Changes to an antibody Fv against a Burkholderia protein

The target was a pyridoxamine 5'-phosphate oxidase family protein from Burkholderia.

Target sequence (residues cited without a prefix): MNDRAPLTDDAIAFIRERAFLIVATADAAGNSDCSYRGRQPRTDGSFEPLVDMPDRRTLVLPDFAGNNLFNTIGNLLVNPAIALLFVDFVRQTTWLVQGRATIDEDAGSRVHLWPDARRYVVVEVEHAQARADAALPPLVLV

Starting Fv (heavy chain H: and light chain L:, each numbered sequentially): VH: QVQLVQSGAEVKKPGASVKVSCKAFGYTFLHYQIHWVRQAPGQGLEWVGWILPRLRLFRYAQKFQGRVTMTRDTSISTAYMELSRLRSDDTAVYYCARQAAPYLFGLASWGQGTMVTVSS VL: DIQMTQSPSSVSASVGDRVTIACQASQYVDGALNWYQQRPGKAPQLLIYKASSLQSGVPSRFSGSGSGTDFTLTINSLQPEDFATYYCQQEYESNWTFGGGTKLEIK

The two are predicted to dock like this:
Amino acid sequence: MNDRAPLTDDAIAFIRERAFLIVATADAAGNSDCSYRGRQPRTDGSFEPLVDMPDRRTLVLPDFAGNNLFNTIGNLLVNPAIALLFVDFVRQTTWLVQGRATIDEDAGSRVHLWPDARRYVVVEVEHAQARADAALPPLVLV
Amino acid sequence: QVQLVQSGAEVKKPGASVKVSCKAFGYTFLHYQIHWVRQAPGQGLEWVGWILPRLRLFRYAQKFQGRVTMTRDTSISTAYMELSRLRSDDTAVYYCARQAAPYLFGLASWGQGTMVTVSS
Amino acid sequence: DIQMTQSPSSVSASVGDRVTIACQASQYVDGALNWYQQRPGKAPQLLIYKASSLQSGVPSRFSGSGSGTDFTLTINSLQPEDFATYYCQQEYESNWTFGGGTKLEIK
């Protein structure tokens, strides 16, 4: 029952601090894909948000020309199951978000968060769960 | 300061539709969700749904699924709620309201309300 | 749907009194609970978010507590402007629900 929990305030805060995520999808036959997604840099050296979380059951990530989640998008067209993994090496914690995704093709080129996004992956969150993992290496961003 | 100004009262017959507008002032319209909440005369508050202007995303309360459409026009900073196949028990004041801040979902700023009366 | 049950449905009190209002969720909602005040003829106003955090501009005589399923709004030293209806509301699940309200009246 608790592993069906939506995004808590702790999950939202944790996810907002992440520089990257790992996304897992599979096609209709169960052939899996695992893809990395970092933040899109701006010309001033800052970064766009990694994701948006409009409510506790909705998580949105962008898809850009040139940094396409090509396998991810292809899998989601035939199998909406998705998992997102967020990692903090310093705190040795992960947050796993699982759910079902749809593709929003009508993203618009002038959306404030991601001006260059072609479309969005819209995740209906089925559960979000933190895990402490003392085996995570103490890595930091340089 | 933040201000939400709604369209005027409406009187409708059963089976008709109504479209209520909510014009936003004093903040960047794209940044914040607009929620719709209704209140029948003498009754409590009932959530109808939200729209996120920056992503053209929305979520509707299960009770209204199939009868409500939420839209927006970013050029005039205006959100809309349309409710179709009206019944007498849809008679209520309809409020628009804005979330307090990004990732603070409590409804801090409210419009003045729009009375919708459904009668034969 | 998560049903939110408020008690009492109404309460009579005098200026200067302390009042507590209870809100119970039918399912676990963590701390994803908001409180609103609605004065007669006015739109609601946010008082408390995240169960216990005071919204900007709200007097310190208001406080909220609780987590999980059981929540309380407390008003210390009632003022004339506090006679209103109070609603709790959960944002834990995507289908938001309000409590039925508690009407606070002059004794």

Every structure and outcome here was a computed view of the interface, and none came from the bench.

1. Against the starting design, our first parent, H:L55F + L:Y92G was computed to be strongly negative for binding. H:L55 had nestled against V60, W114 and Y120, and L:Y92 had rested on P6. The variant could not be placed reliably. Phenylalanine may have crowded the hydrophobic patch, or glycine may have cost a useful contact with the proline.

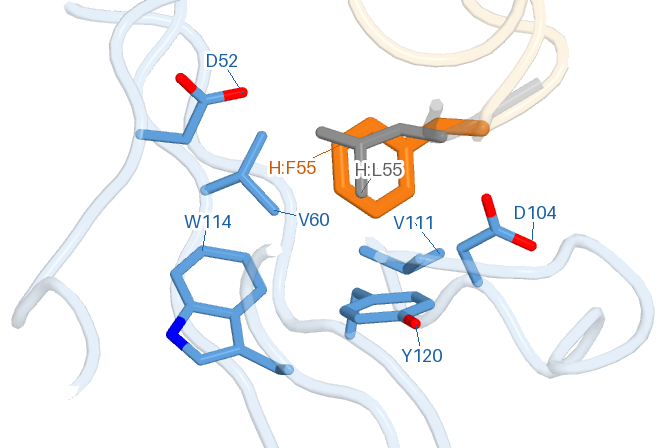
H:L55F is shown near target V60, W114 and Y120, with the old side chain gray, the new one orange and target residues blue. Here and below, any dashes link polar atoms that lie close in one sampled model; some don't hold up in repeat predictions, and the text doesn't count them.

2. The predicted effect of H:H31L + H:Q33I + H:W50K on binding was sharply negative. H:H31 had no regular partner, but H:Q33 had hydrogen-bonded to the backbone of P54, and H:W50 had covered P54 and D55 while hydrogen-bonding to the latter. No trustworthy complex emerged, plausibly because isoleucine lacked the amide and lysine the broad ring.

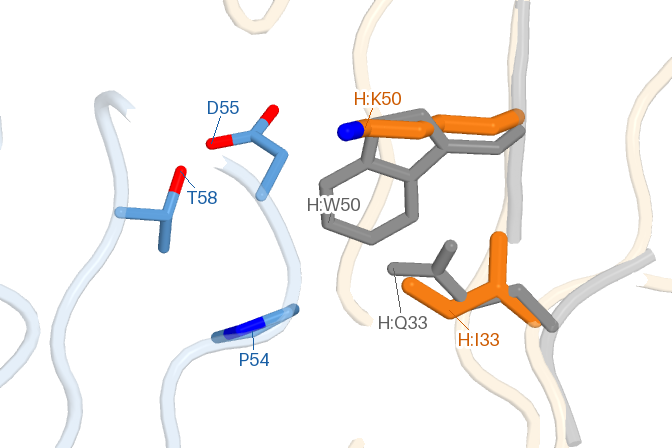
H:W50K and H:Q33I are laid onto the parent's pose beside target P54, D55 and T58.

3. H:R54D + L:D30Q was flagged in the prediction as probably far looser than the parent. H:R54 had formed a salt bridge with D52 and leaned on L113, whereas L:D30 had only grazed T8. The binding mode became uncertain, with repulsion between the new aspartate and D52 a reasonable suspect.

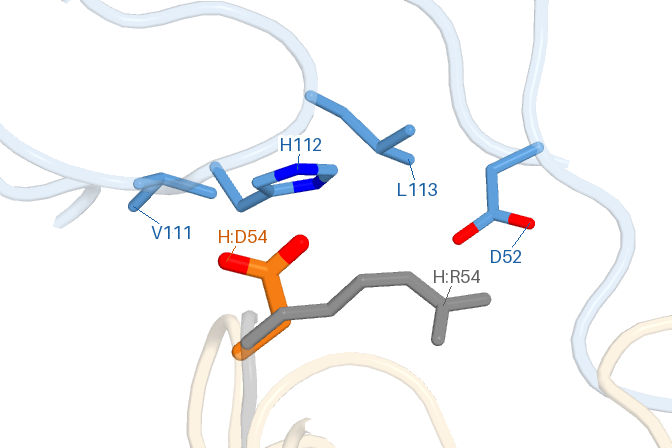
H:R54D is overlaid on the parent's pose near target D52 and L113.

4. Grafting L:K50Q + L:E91Q onto the parent greatly loosened its modelled grip. L:K50 had lain against D9. L:E91, though close to the like charge of D9, had held R56 through a salt bridge and a hydrogen bond from its own backbone. The variant found no convincing position, perhaps because a neutral amide could not replace the acid facing R56.

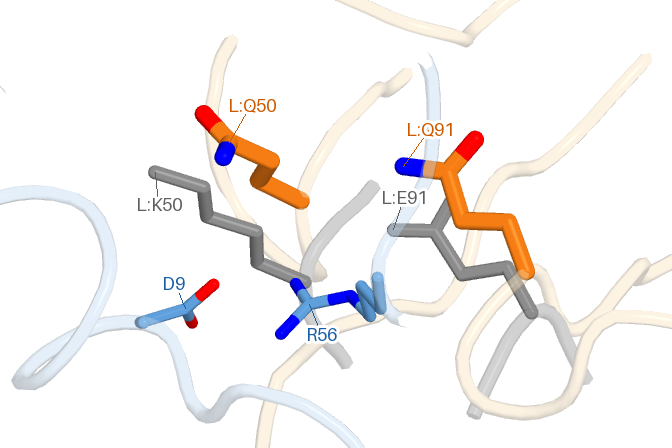
L:E91Q and L:K50Q appear with target D9 and R56.

5. Variant H:L30I + L:E91D had higher predicted affinity than the parent. H:I30 reached V111, where leucine had made no lasting contact. L:D91 kept both bonds to R56 and no longer sat close to D9, while H:F105 gained contact with R56. The shorter acid may have preserved attraction while easing repulsion, though either change could have supplied the gain. This variant became the parent.

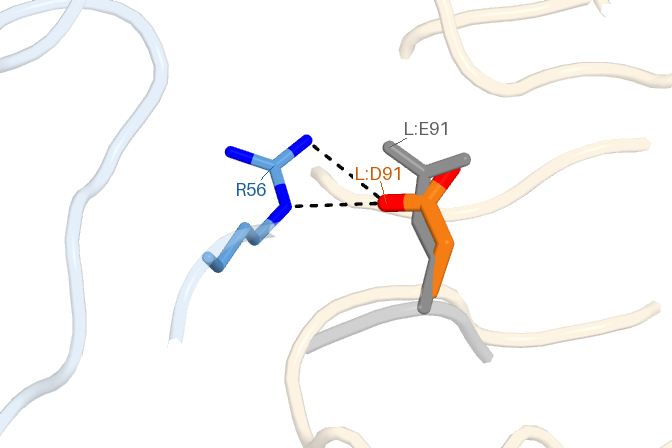
L:E91D is seen beside target R56.

6. With H:R56H + L:D91Q + L:Y92S applied, binding was expected to be greatly reduced. In the parent, H:R56 had paired with D106, L:D91 had paired with the target's R56, and L:Y92 had touched P6. The new contacts could not be read with confidence. Glutamine at L:91 had again accompanied a large loss, though again alongside other changes.

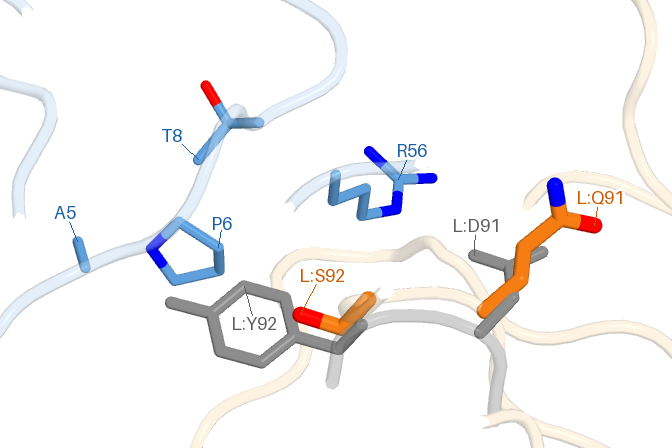
L:Y92S and L:D91Q are superimposed on the parent's pose near target P6 and R56.

7. Computed against the parent, H:R59H + L:E93W was strongly negative for binding. H:R59 had bridged both D55 and E124 and hydrogen-bonded to T58, while L:E93 had paired with R57. No dependable arrangement was found. Histidine, shorter and mostly neutral, and uncharged tryptophan were unlikely to sustain those salt bridges.

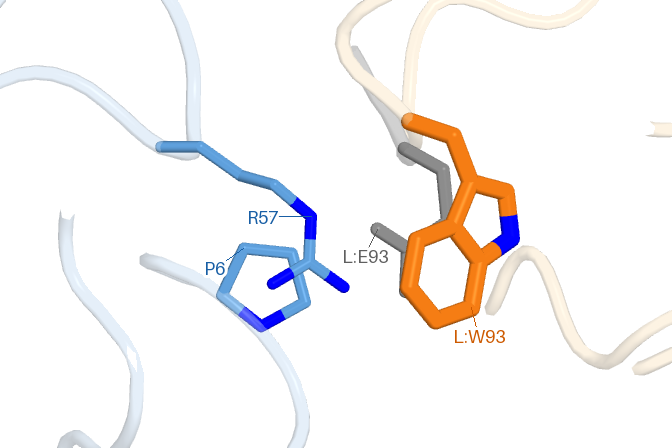
L:E93W is drawn with target P6 and R57.

8. The modelled effect of H:Q33N + H:A101G on binding was positive. H:N33 kept the hydrogen bond to the P54 backbone while giving up glutamine's packing on that residue. Neither alanine nor glycine at H:101 engaged the target steadily. The contacts did not explain the gain, although a shorter amide or a more flexible CDR-H3 might have helped. Both changes were carried forward.

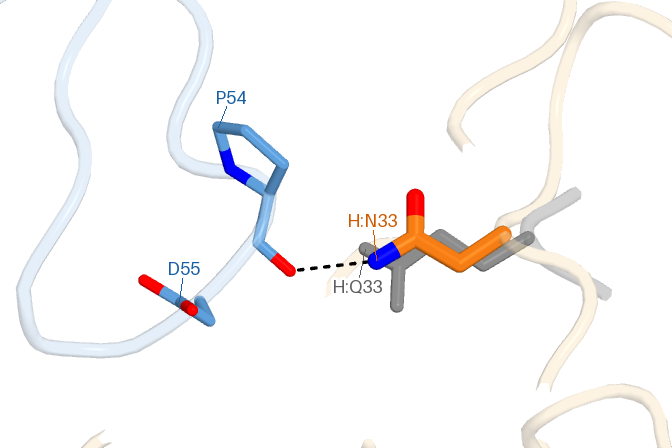
H:Q33N is shown next to target P54 and D55.

9. The prediction flagged H:R54L + L:D30S as probably looser than the parent. Leucine still met L113 but lost the salt bridge to D52, and serine dropped the faint contact with T8. This suggested that the charge of H:R54 mattered beyond its packing. The loss was milder than in the H:R54D variant, as might follow from removing a charge instead of reversing it.

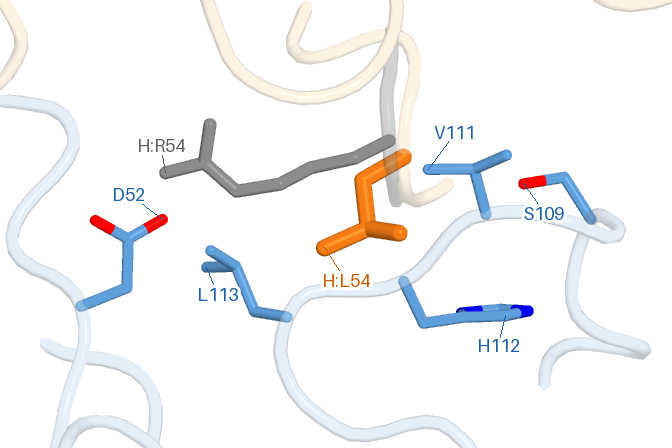
H:R54L appears near target D52, H112 and L113.

10. Grafting L:A32Q + L:D91E onto the parent loosened its predicted grip. L:Q32 pressed against R56, which alanine had only brushed. L:E91 retained the salt bridge to R56 but lost the backbone hydrogen bond. Elsewhere, L:K50 gained a salt bridge to D9 and the L:Y92 backbone bonded to R57, while L:S94 left R57. Two longer side chains may have fitted less comfortably around R56, despite the new bonds.

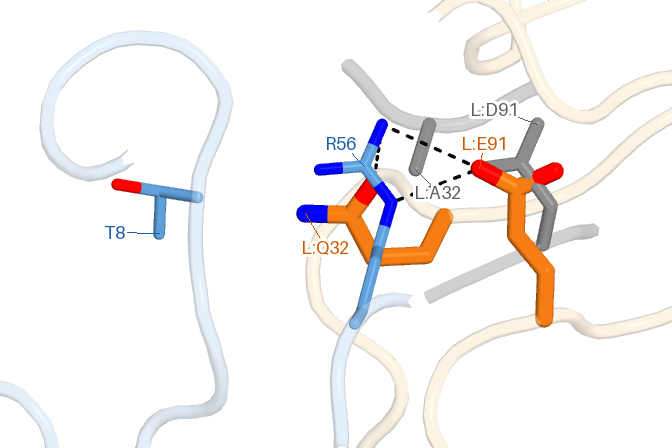
L:D91E and L:A32Q are drawn with target T8 and R56.

11. Variant H:L52S + L:A32N had a computed affinity similar to the parent's. Serine gave up most of leucine's contact with P54, while asparagine hydrogen-bonded to R56 and lay against it. H:L55 picked up D52 and P54, H:R56 bonded to the D106 backbone, and L:K50 lost D9. Gains and losses may have cancelled, and the parent was retained.

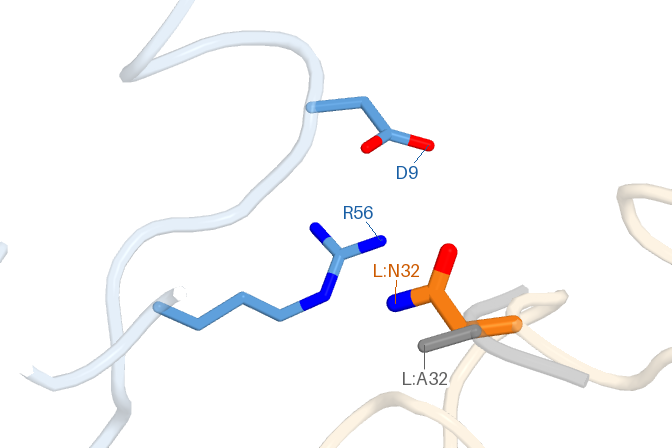
L:A32N is seen with target D9 and R56.

12. With H:R56G + L:N95E + L:W96F applied, binding was predicted to be roughly maintained. Glycine removed the salt bridge to D106, L:F96 gained contact with D55, and L:95 remained without a partner. H:L55 added D52 and W114, H:L57 added V60, and L:K50 left D9. The D106 bridge thus seemed dispensable, or replaceable by packing. The parent stayed as it was.

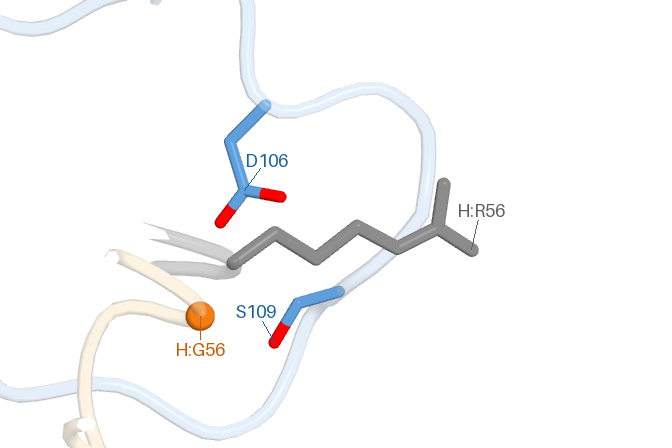
H:R56G is shown near target D106 and S109.

13. Compared with the parent, H:N33Q + L:Y92F was computed to be negative for binding. Glutamine still bonded to the P54 backbone and phenylalanine still rested on P6, so the contacts offered no explanation. The result fitted a preference for asparagine at H:33, but the missing tyrosine hydroxyl could also have been responsible.

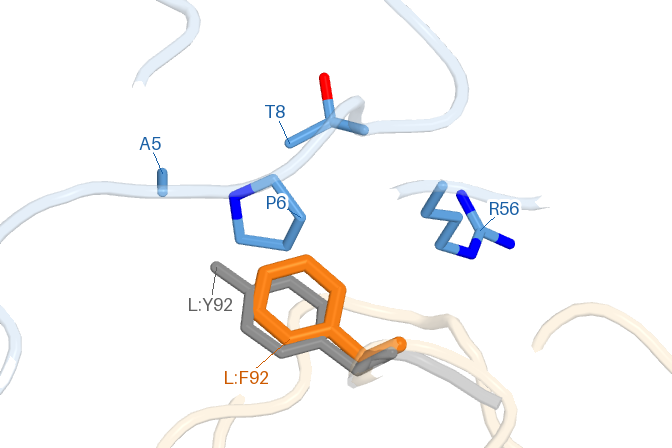
L:Y92F appears among target A5, P6, T8 and R56.

14. The expected effect of H:L52Y + H:L55Y + H:R59H on binding was negative. Both tyrosines kept the leucines' contacts, extended their packing and hydrogen-bonded to D52. Histidine, however, lost all of arginine's links to D55, E124 and T58. That loss probably outweighed the additions, although the bulkier rings may have carried a cost of their own.

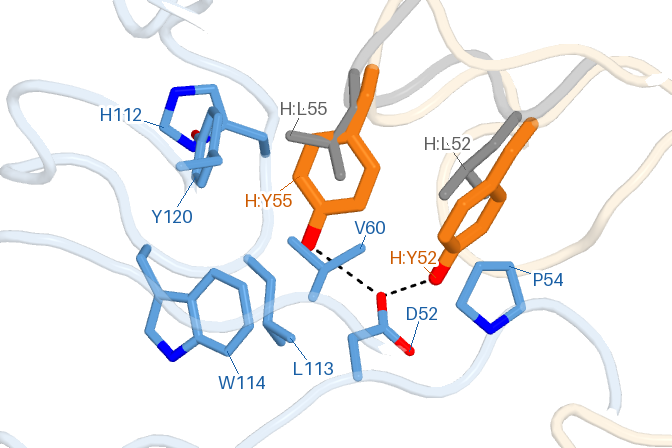
H:L55Y and H:L52Y are drawn with target D52, P54, V60, W114 and Y120.

15. H:H31G + H:L52S + H:R56G was flagged in the prediction as probably tighter than the parent. H:31 still had no steady partner, H:S52 released P54, and H:G56 exchanged the D106 salt bridge for a glancing touch on R110. Meanwhile, H:L55 settled against D52 and P54, as it had in variants 11 and 12. Smaller neighbours may have let this leucine seat differently, but those variants had not improved, so that shift alone did not explain the gain. All three changes passed into the new parent.

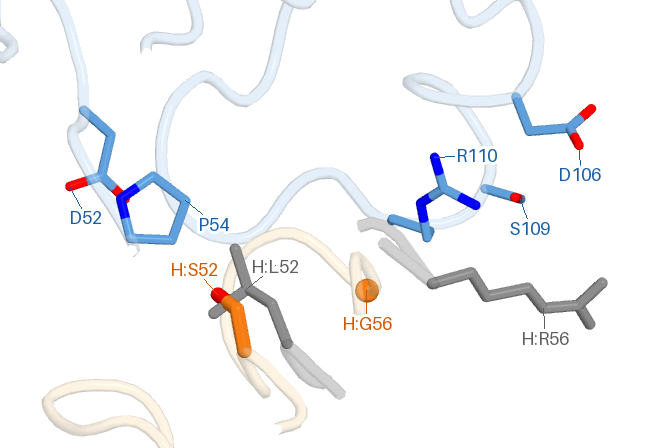
H:R56G and H:L52S are shown with target D52, P54, D106 and R110.

16. Grafting H:I30Q + L:Y92F + L:E93Y onto the parent greatly loosened its computed grip. Glutamine lost the contact that H:I30 had by then made with H112, and tyrosine lost the salt bridge to R57. L:F92 stayed on P6, but the antibody shifted on the target and L:S94 also parted from R57. Together with variant 7, this suggested a need for an acid at L:93, without isolating it.

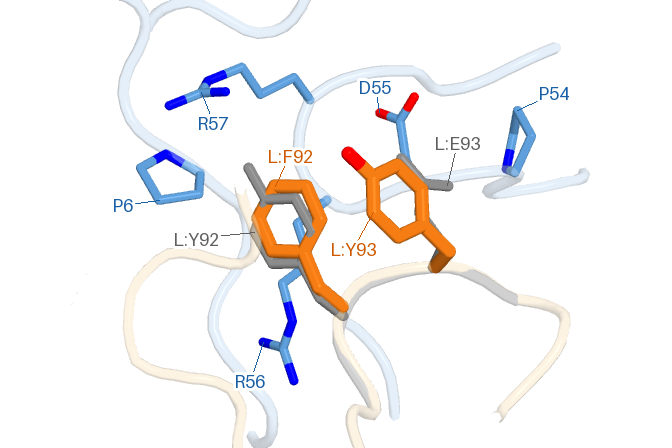
L:Y92F and L:E93Y appear near target P6, R56 and R57, with the parent laid onto the variant's pose.

17. Variant L:Y28E + L:D91K had far lower predicted affinity than the parent. L:Y28 had made no consistent contact, whereas L:D91 had held R56. No credible docking remained. The likeliest cause was lysine bringing a positive charge up to the target's arginine.

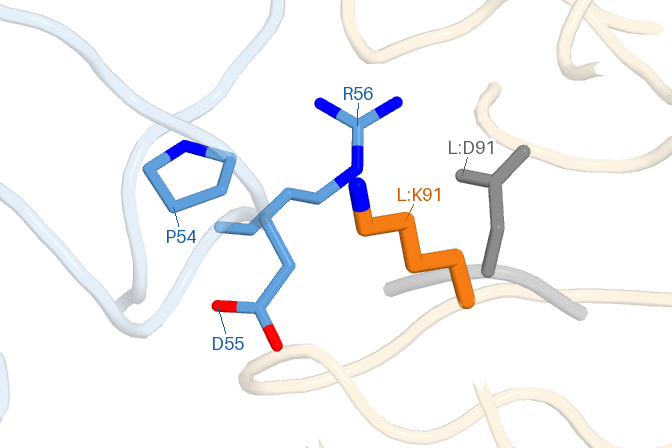
L:D91K is laid onto the parent's pose beside target P54, D55 and R56.

The best design overall was variant 15, predicted to bind far better than the start, with a confidently modelled interface. It carried H:L30I + H:H31G + H:Q33N + H:L52S + H:R56G + H:A101G + L:E91D.

Final sequence: VH: QVQLVQSGAEVKKPGASVKVSCKAFGYTFIGYNIHWVRQAPGQGLEWVGWISPRLGLFRYAQKFQGRVTMTRDTSISTAYMELSRLRSDDTAVYYCARQAGPYLFGLASWGQGTMVTVSS VL: DIQMTQSPSSVSASVGDRVTIACQASQYVDGALNWYQQRPGKAPQLLIYKASSLQSGVPSRFSGSGSGTDFTLTINSLQPEDFATYYCQQDYESNWTFGGGTKLEIK

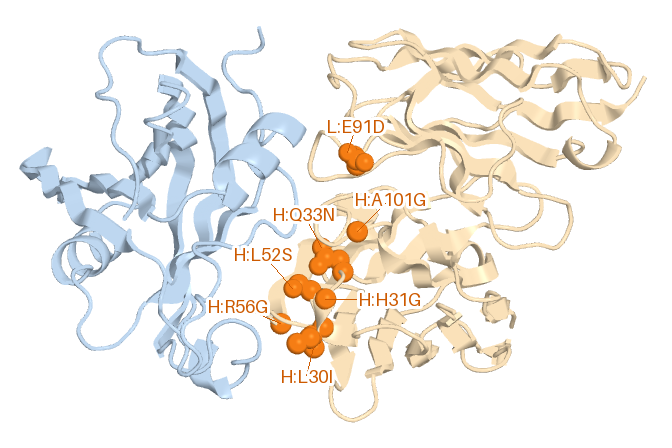
The whole final complex is shown with the target pale blue, the binder pale orange and side chains that differ from the start as orange spheres.

The predictions favored a binder that matched the charges along the target's stretch from D52 to R57. On the heavy chain, that meant arginines: H:R54 for D52, and H:R59 for D55 and E124. On the light chain, it meant acids: the short L:D91 for R56, and L:E93 for R57.

Around those pairs, the favored interface used aromatic rings, with H:W50 and H:F105 over P54 and D55, H:Y103 against I12, R16 and M53, and L:Y92 on P6. A small amide at H:33 bonded to the P54 backbone, while aliphatic side chains at H:30, H:55 and H:57 met H112, Y120 and V122, respectively. Small residues suited H:52 and H:56, and the salt bridge to D106 was not required.

Because changes always came in groups, these preferences were inferences, and H:L57, H:Y103 and H:F105 were never varied. The predictions argued against replacing H:W50 with lysine, putting an aromatic ring at H:55 or stripping the ring from L:92. Most consistently, they disfavored neutralizing or reversing the charges at H:54, H:59, L:91 and L:93.